Problem: How can a small binder hold a surface that is greasy in one stretch, positively charged in the next, and lined with backbone that asks for hydrogen bonds? Nonpolar side chains suit the first part, acids the second and polar groups the third, but they must all fit at once.

Solution: The way in is to change a few residues at a time and see what the model makes of each change. The target is PTS sugar transporter subunit IIB from Gammaproteobacteria, possibly one domain of it, part of the bacterial system that couples sugar uptake to phosphorylation. The binder is a nanobody. Every structure here is a computed model, and every effect on binding is a calculated estimate of the interface, not a laboratory result.

Target sequence: MNKILLVCAAGMSTSMLMKRMKDYACSIGHESVIEAHGVDVLKDVIAKYDVVLVAPQIRFKLAEIQKLAEMHGKKSDAINPLQYGAMNGEKVYQQAIDLISSK
Starting binder sequence: QVQLQESGGGLVQAGGSLRLSCAASGNIYRIIYSGWYRQAPGKEREFVAGIFDNGRTFYADSVKGRFTISRDNAKNTVYLQMNSLKPEDTAVYYCAVDAPTEDGPEEPYEYWGQGTQVTVSS

Backbone model:
Amino acid sequence: MNKILLVCAAGMSTSMLMKRMKDYACSIGHESVIEAHGVDVLKDVIAKYDVVLVAPQIRFKLAEIQKLAEMHGKKSDAINPLQYGAMNGEKVYQQAIDLISSK
Amino acid sequence: QVQLQESGGGLVQAGGSLRLSCAASGNIYRIIYSGWYRQAPGKEREFVAGIFDNGRTFYADSVKGRFTISRDNAKNTVYLQMNSLKPEDTAVYYCAVDAPTEDGPEEPYEYWGQGTQVTVSS
């Protein structure tokens, strides 16, 4: 089971993206948890997840988020803005899986 | 490299309007995402509004209904129309863009402007 955290500034845009990511995961037989949280609560929740993706709107906080993720042994990166803008759930999900598998 | 120049800031009375511009120049293949950000004295920088190359827009809750982001692709310029301004909107406003480097769209880079001051008096 893959547990994916999206860190974002706005809930509306993440709802559709999360649905499309979950739909894709289901279509390829993956059990996944995909949830969104704001940066303010990240310290409290980050331990529950395998990977952290950062929305383009808050990419300027990426270094701070990556430092926290590394302290918890978690991979993190900014979501490709082309895929985020398109709400491309498949490619964003694949970005998360590639991060989980990376060293 | 891409260079960004903000303009349109200034002093305005509460309830007034301003239009910010962010002109991008340099070696631009395309702009994937453009965003406006602001930083008030003693506060952290925060997201204001963003627009993706397919026209999809996002707004911070504090500005929804008052601010409108738009773009002119022929001029590589993004705009922020700010209506019904409040003293709380006083900040330095920055634009940022994500654009592909010469290495391709899988390696976008985030470029920042120098900022423009907006002051809203009560």

Residues are counted sequentially along each chain as shown, not by an antibody scheme. On the target, P81, L82, Y84, M87 and M12 offer mostly nonpolar surface, R59 and K61 carry positive charge, and G85 exposes backbone. In the starting model, the binder's framework already grips one side: E44 forms a salt bridge with the target's K61, R45 and W112 lie against its F60, and Y37 and F47 meet its Q57. The CDR loops cover the rest. Each step below is judged against the parent sequence, meaning the best design so far.

Problem: Rate I32N/R56K, a pair of replacements in CDR1 and CDR2: helps, hurts, or neutral?

Solution: Hurts, and by a large predicted margin, so the parent sequence stays. I32 had rested against the target's P81 and L82, while R56 hydrogen-bonded to the backbone of G85 and lay against M87. With both replaced, the model places neither residue with confidence. Polar asparagine probably suits the nonpolar P81 and L82 poorly, but the pair cannot be separated here.

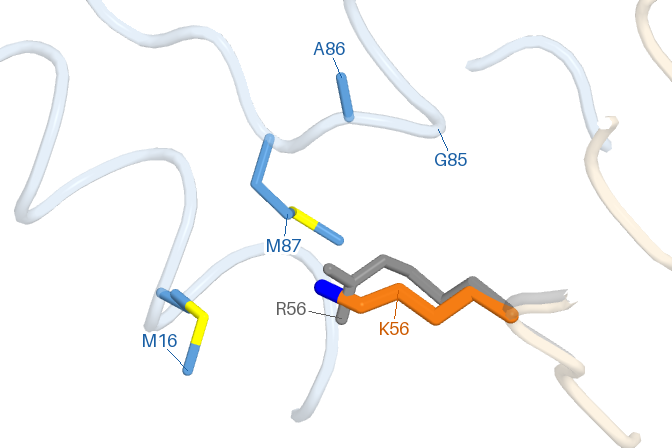
R56K, with the old side chain gray, the new one orange and the target's M16, G85, A86 and M87 blue, the variant being laid onto the earlier design's pose. Dashes in these pictures mark polar contacts in a single prediction; the description keeps to bonds found in a majority of the models.

Problem: Would the A99V variant, with a slightly larger nonpolar residue in CDR3, outcompete the parent sequence for the target?

Solution: Yes, plausibly it would; the predicted gain is plain, and V99 joins the parent sequence. Neither alanine nor valine has a steady contact with the target, and the binder's E110 even loses its contact with the target's R59. The contacts therefore do not explain the gain.

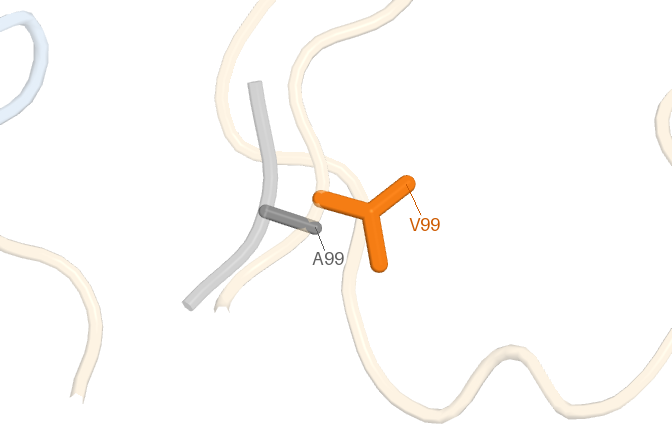
A99V in CDR3, with no target residue close enough to be drawn.

Problem: Does P100A, next door in CDR3, reduce the binder's affinity for the target?

Solution: Yes, predicted affinity seems to decrease, and the parent sequence keeps P100. Residue 100 has no steady contact before or after. The binder's D98 gains a contact with the target's P81, yet the design still ranks worse, so the listed contacts leave the loss unexplained.

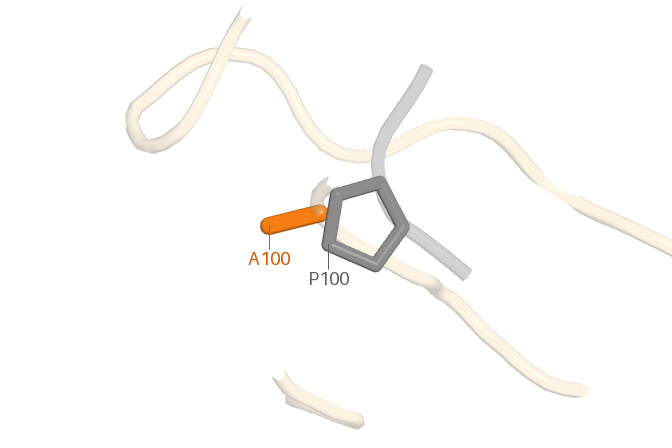
P100A in CDR3, with no target residue close enough to be drawn.

Problem: Does the F58L/D98S variant, changed in CDR2 and CDR3, outperform the parent sequence at binding?

Solution: No, it is predicted to underperform badly, and neither replacement is kept. F58 had covered the target's M12, Y84 and M87; L58 reaches Y84 and Q57 instead. D98 had a salt bridge with the target's R59, whereas S98 only grazes P81. The binder's Y33 also loses Q57. Losing an aromatic ring and a charge may both matter, but this step cannot divide the blame.

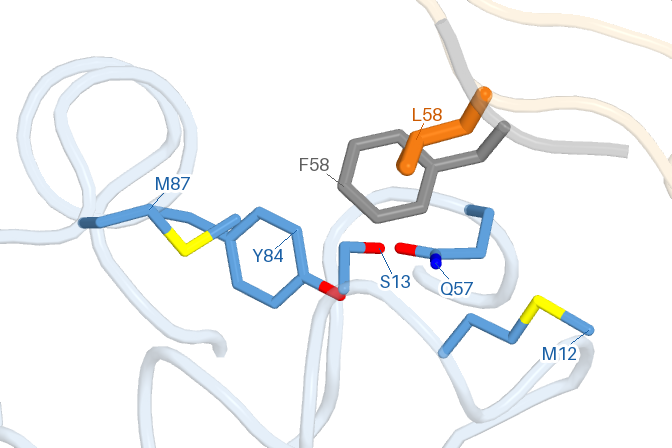
F58L in CDR2, with the target's M12, S13, Q57, Y84 and M87.

Problem: Following F52L/P108D, in CDR2 and CDR3, how does the binder compare with the parent sequence in its binding to the target?

Solution: It is predicted to bind far worse than the reference, which stays unchanged. F52 had spread over the target's P56, Q57, P81, Y84 and G85, and P108 had rested on P81. Neither new residue is placed reliably. Leucine is smaller than phenylalanine and lacks its ring, and aspartate brings charge to a nonpolar contact; either could be at fault.

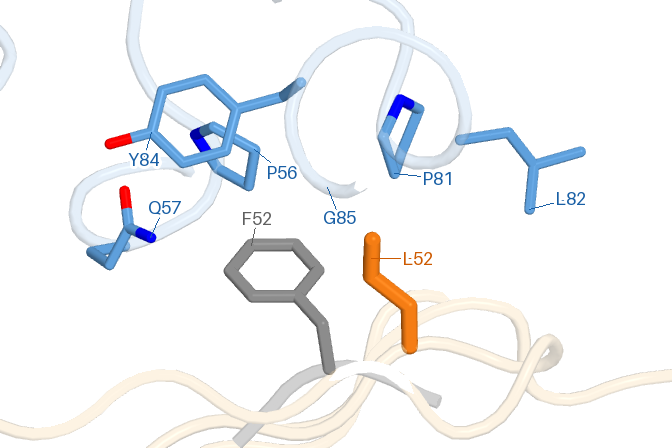
F52L in CDR2, with the target's P56, Q57, P81, L82, Y84 and G85.

Problem: Is the D98H/G104D variant, with two replacements in CDR3, going to bind the target worse?

Solution: No, better, by a plain predicted margin, and both replacements enter the parent sequence. D98 had formed a salt bridge with the target's R59. H98 gives that up but lies against R59 and P56, and its aromatic ring may suit this contact. D104, like G104, has no steady contact. Since the two arrive together, neither can claim the gain.

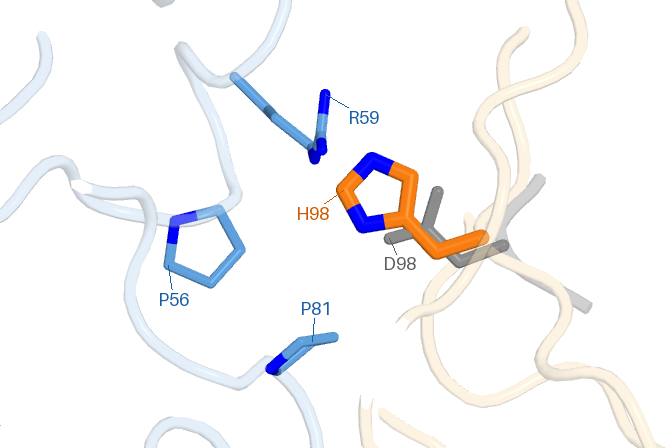
D98H in CDR3, with the target's P56, R59 and P81.

Problem: Rate R56F, which puts an aromatic ring in place of a positive charge in CDR2: helps, hurts, or neutral?

Solution: Hurts, according to the model, and R56 stays. F56 keeps the contact with the target's M87 but loses the hydrogen bond to the backbone of G85. Phenylalanine's side chain cannot form that bond, which probably accounts for the loss.

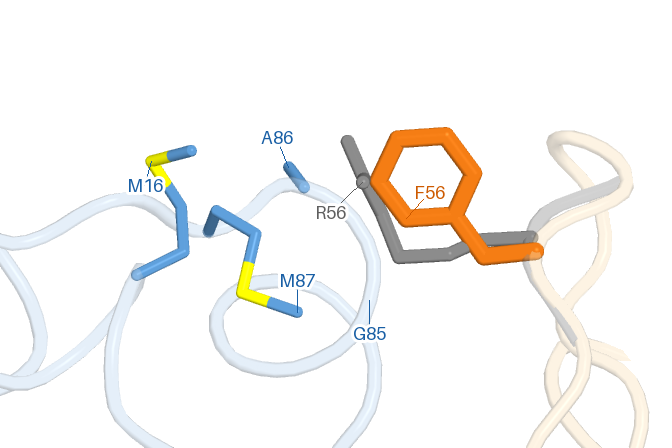
R56F in CDR2, with the target's M16, G85, A86 and M87.

Problem: Would the R56E variant, with the charge reversed at the same CDR2 position, outcompete the parent sequence for the target?

Solution: No, plausibly it would lose; the prediction is worse, and R56 is retained. Arginine's hydrogen bond to the backbone of G85 and its contact with M87 both disappear, leaving E56 with a slight touch on G85. Being polar is apparently not enough: the shorter, acidic side chain does not replace what arginine does.

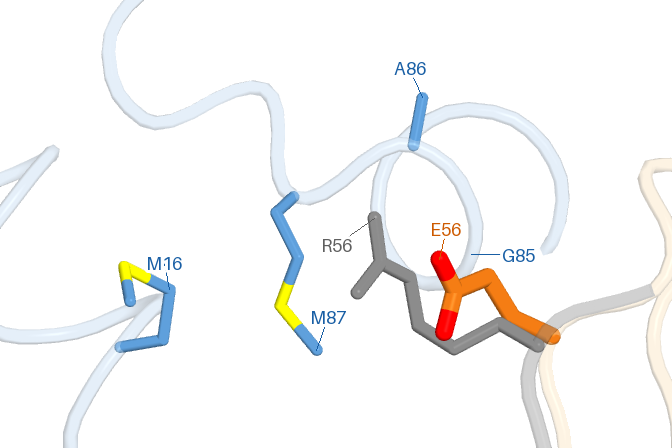
R56E in CDR2, with the target's M16, G85, A86 and M87.

Problem: Does D53R/Y59I, a pair in CDR2, reduce the binder's affinity for the target?

Solution: No, predicted affinity seems steady, and the parent sequence is left as it was. Both D53 and R53 make only slight contact with the target's L82, while I59 gains a faint touch on M12 where Y59 had nothing steady. The backbone of the binder's P108 also picks up a hydrogen bond to R59. These small changes yield no clear net effect, though opposing effects could be hidden in the pair.

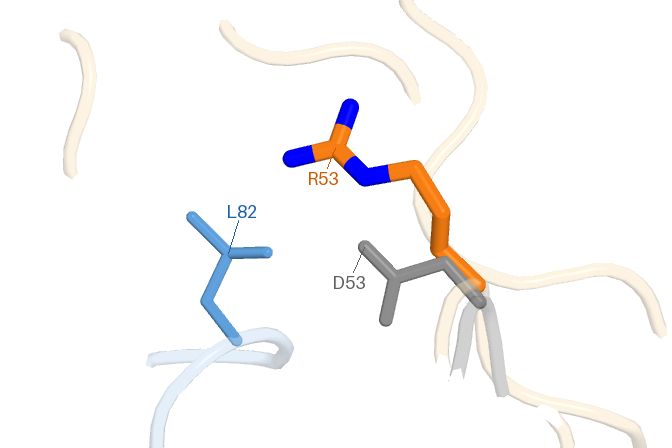
D53R in CDR2, with the target's L82.

Problem: Does the R30T variant, which removes a positive charge from CDR1, outperform the parent sequence at binding?

Solution: No, they are predicted to perform alike, and R30 remains. Arginine had only brushed the target's L82, and threonine has no steady contact. With so little to lose, a flat result is unsurprising.

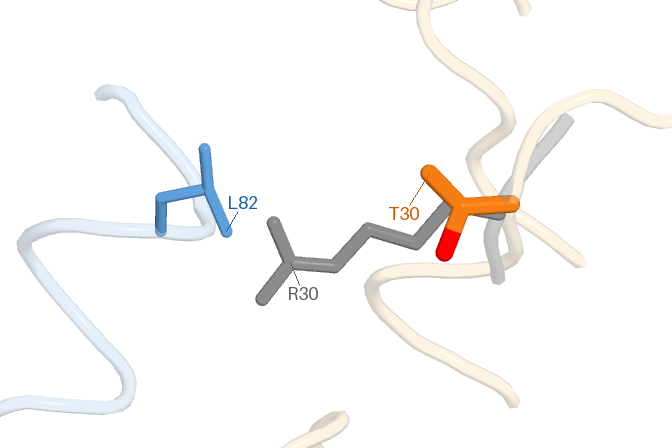
R30T in CDR1, with the target's L82.

Problem: Following Y33R, an exchange of ring for charge in CDR1, how does the binder compare with the parent sequence in its binding to the target?

Solution: It is predicted to bind far worse than the reference, so Y33 stays. Tyrosine had rested against the target's Q57; with arginine the model cannot settle on a dependable arrangement. A long charged side chain is probably a poor substitute for an aromatic one here.

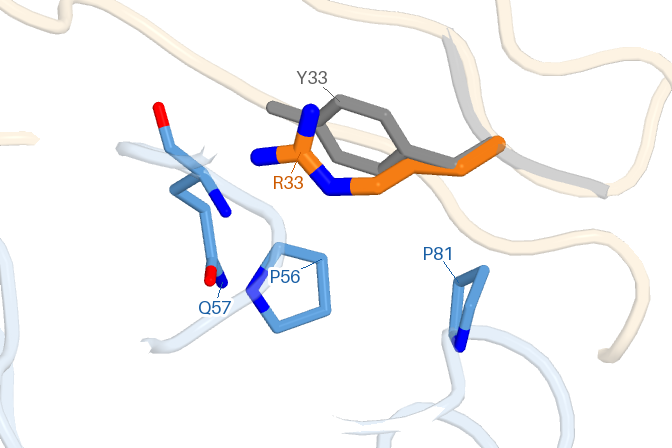
Y33R in CDR1, with the target's P56, Q57 and P81, the variant being laid onto the earlier design's pose.

Problem: Is the Y33T/R56L variant, changed in CDR1 and CDR2, going to bind the target worse?

Solution: Yes, much worse by prediction, and neither replacement is carried on. T33 swaps the contact with the target's Q57 for a slight one with P81. L56 loses the hydrogen bond to the backbone of G85 and only skims G85 and M87. Threonine is small and lacks a ring, and leucine cannot make arginine's hydrogen bond, so both may contribute.

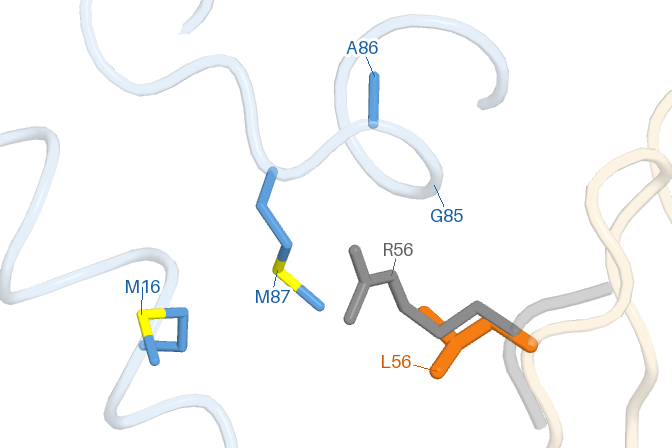
R56L in CDR2, with the target's M16, G85, A86 and M87.

Problem: Rate F58Y, which adds one hydroxyl group to a CDR2 ring: helps, hurts, or neutral?

Solution: Hurts, on the model's estimate, and F58 is kept. Y58 touches the same target residues as F58 did, namely M12, Y84 and M87, so the contact list does not show why. The added polarity may be unwelcome beside the two methionines.

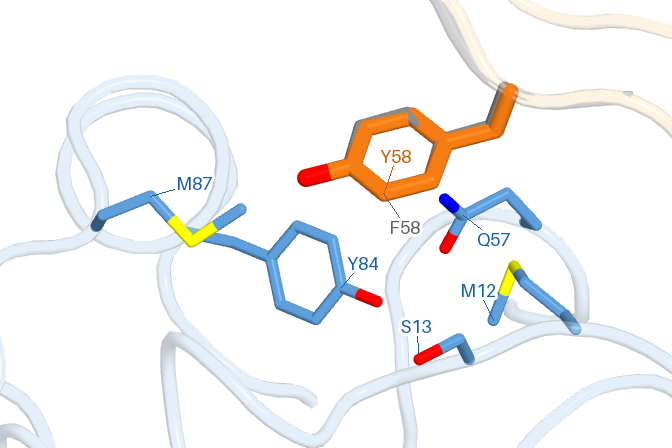
F58Y in CDR2, with the target's M12, S13, Q57, Y84 and M87.

Problem: Would the R56F/E106D variant, with a shorter acid in CDR3 alongside the CDR2 change, outcompete the parent sequence for the target?

Solution: No, plausibly it would lose heavily, and the parent sequence stands. D106 gains a hydrogen bond to the target's N80, which E106 had merely grazed. F56 again keeps M87 and loses the bond to G85's backbone. R56F alone was predicted to be worse, but less severely, so E106D seems to add no rescue and perhaps some harm, which the contacts do not explain.

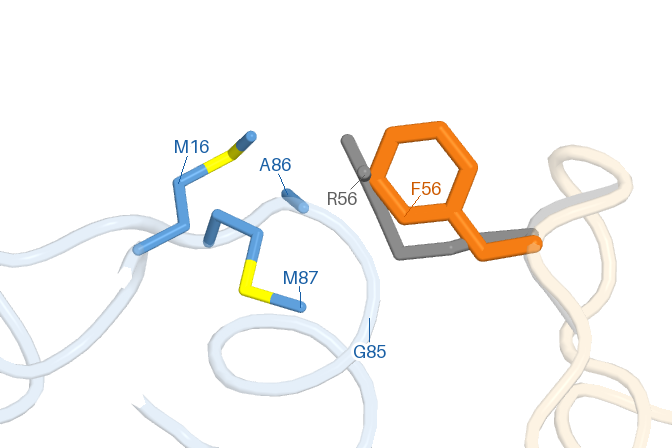
R56F in CDR2, with the target's M16, G85, A86 and M87.

Problem: Does F58Y/H98D, in CDR2 and CDR3, reduce the binder's affinity for the target?

Solution: Yes, predicted affinity seems to decrease greatly, and both replacements are dropped. D98 recovers the salt bridge with the target's R59 and touches P81, but gives up P56. Y58 now keeps only M12. Elsewhere, the binder's D61 loses G11, and its E44 comes close to the target's like-charged E64. F58Y alone cost less, so returning to aspartate probably adds to the loss, despite its salt bridge.

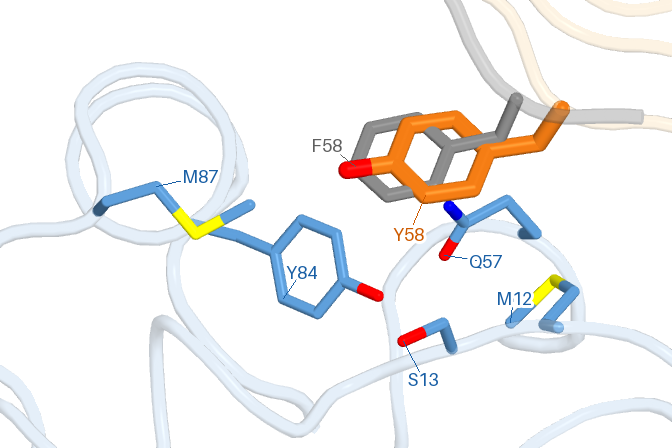
F58Y in CDR2, with the target's M12, S13, Q57, Y84 and M87.

Problem: Does the P108I variant, one nonpolar residue for another in CDR3, outperform the parent sequence at binding?

Solution: No, they are predicted to perform alike, and P108 stays. Both residues rest against the target's P81. Keeping the contact nonpolar seems to be enough.

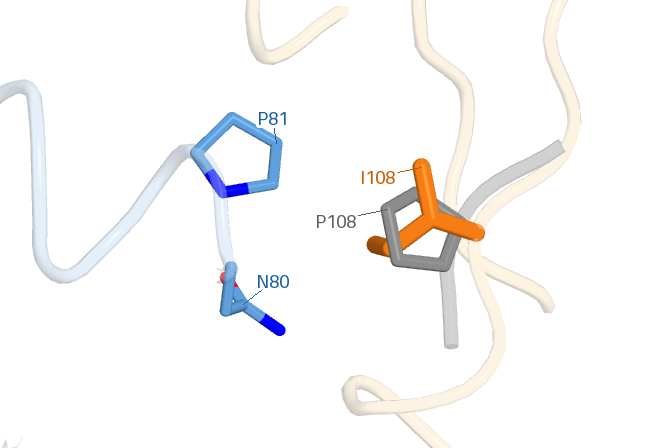
P108I in CDR3, with the target's N80 and P81.

Problem: Following D53I, which trades an acid for a nonpolar side chain in CDR2, how does the binder compare with the parent sequence in its binding to the target?

Solution: It is predicted to bind better than the reference, plainly so, and I53 joins the parent sequence. Both residues make only a slight contact with the target's L82. A nonpolar side chain may suit leucine better than an acid does, but so light a touch explains the gain only in part.

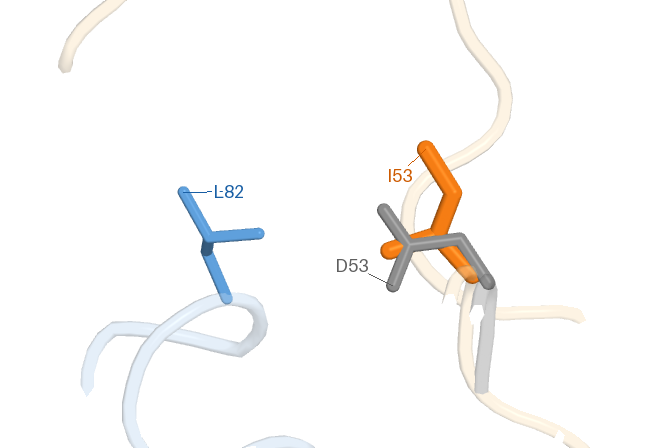
D53I in CDR2, with the target's L82.

Problem: Is the F52T variant, with a small polar residue for a CDR2 ring, going to bind the target worse?

Solution: Yes, far worse by prediction, and F52 stays. Of the target residues F52 covered, P56, Q57, P81, Y84 and G85, T52 keeps only G85. The binder's N54 loses its hydrogen bond to G85's backbone, and its E107 comes near the like-charged D77. Threonine is probably too small to fill the ring's place.

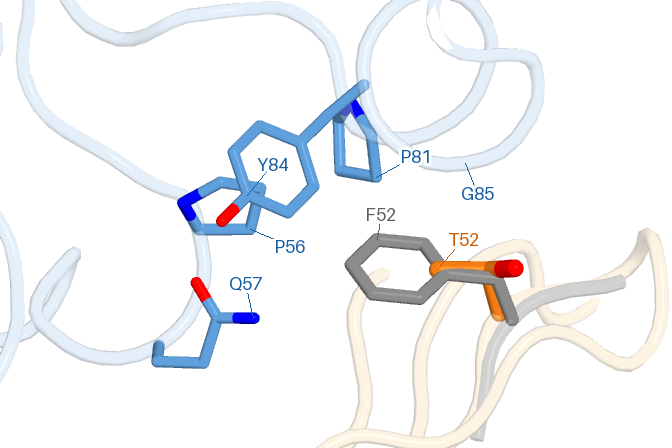
F52T in CDR2, with the target's P56, Q57, P81, Y84 and G85.

Problem: Which sequence comes out best?

Solution: The parent sequence now carries A99V, D98H, G104D and D53I, and is predicted to bind far better than the starting design.

Final binder sequence: QVQLQESGGGLVQAGGSLRLSCAASGNIYRIIYSGWYRQAPGKEREFVAGIFINGRTFYADSVKGRFTISRDNAKNTVYLQMNSLKPEDTAVYYCAVHVPTEDDPEEPYEYWGQGTQVTVSS

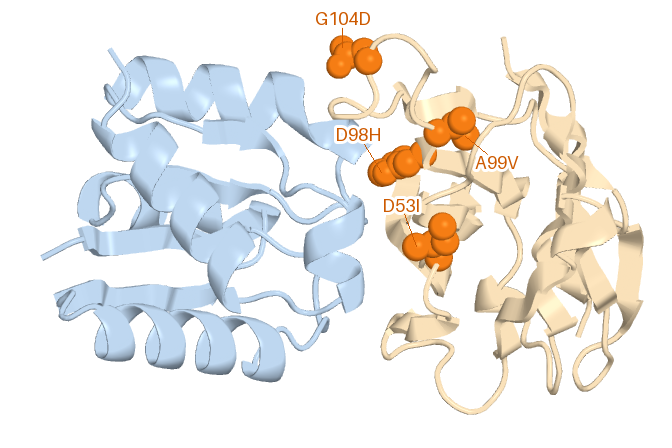
The whole final complex, target pale blue and binder pale orange, with the side chains that differ from the start as orange spheres.

Problem: What does this target want from a binder?

Solution: The predictions favor aromatic side chains at three positions. F52 spans P56 to G85 on the target, F58 covers M12, Y84 and M87, and Y33 meets Q57. At 58 even tyrosine is disfavored. At 56 they favor arginine, which pairs a hydrogen bond to G85's backbone with contact to M87; phenylalanine and glutamate each fall short alone, and lysine and leucine fail in pairs.

Position 108 wants a nonpolar residue against P81: proline and isoleucine look equal, while aspartate is suspect but untested alone. Position 53 favors isoleucine near L82. Position 98 seems to prefer histidine to aspartate, though both comparisons involve a second replacement. I32 probably should stay nonpolar, with the same caution.

V99 and P100 are favored without touching the target steadily, so a missing contact does not make a position free to change. R30 does look tolerant. Above all, the predictions advise against small or charged replacements for the central rings, and against assuming that one new hydrogen bond or salt bridge will repay a lost fit.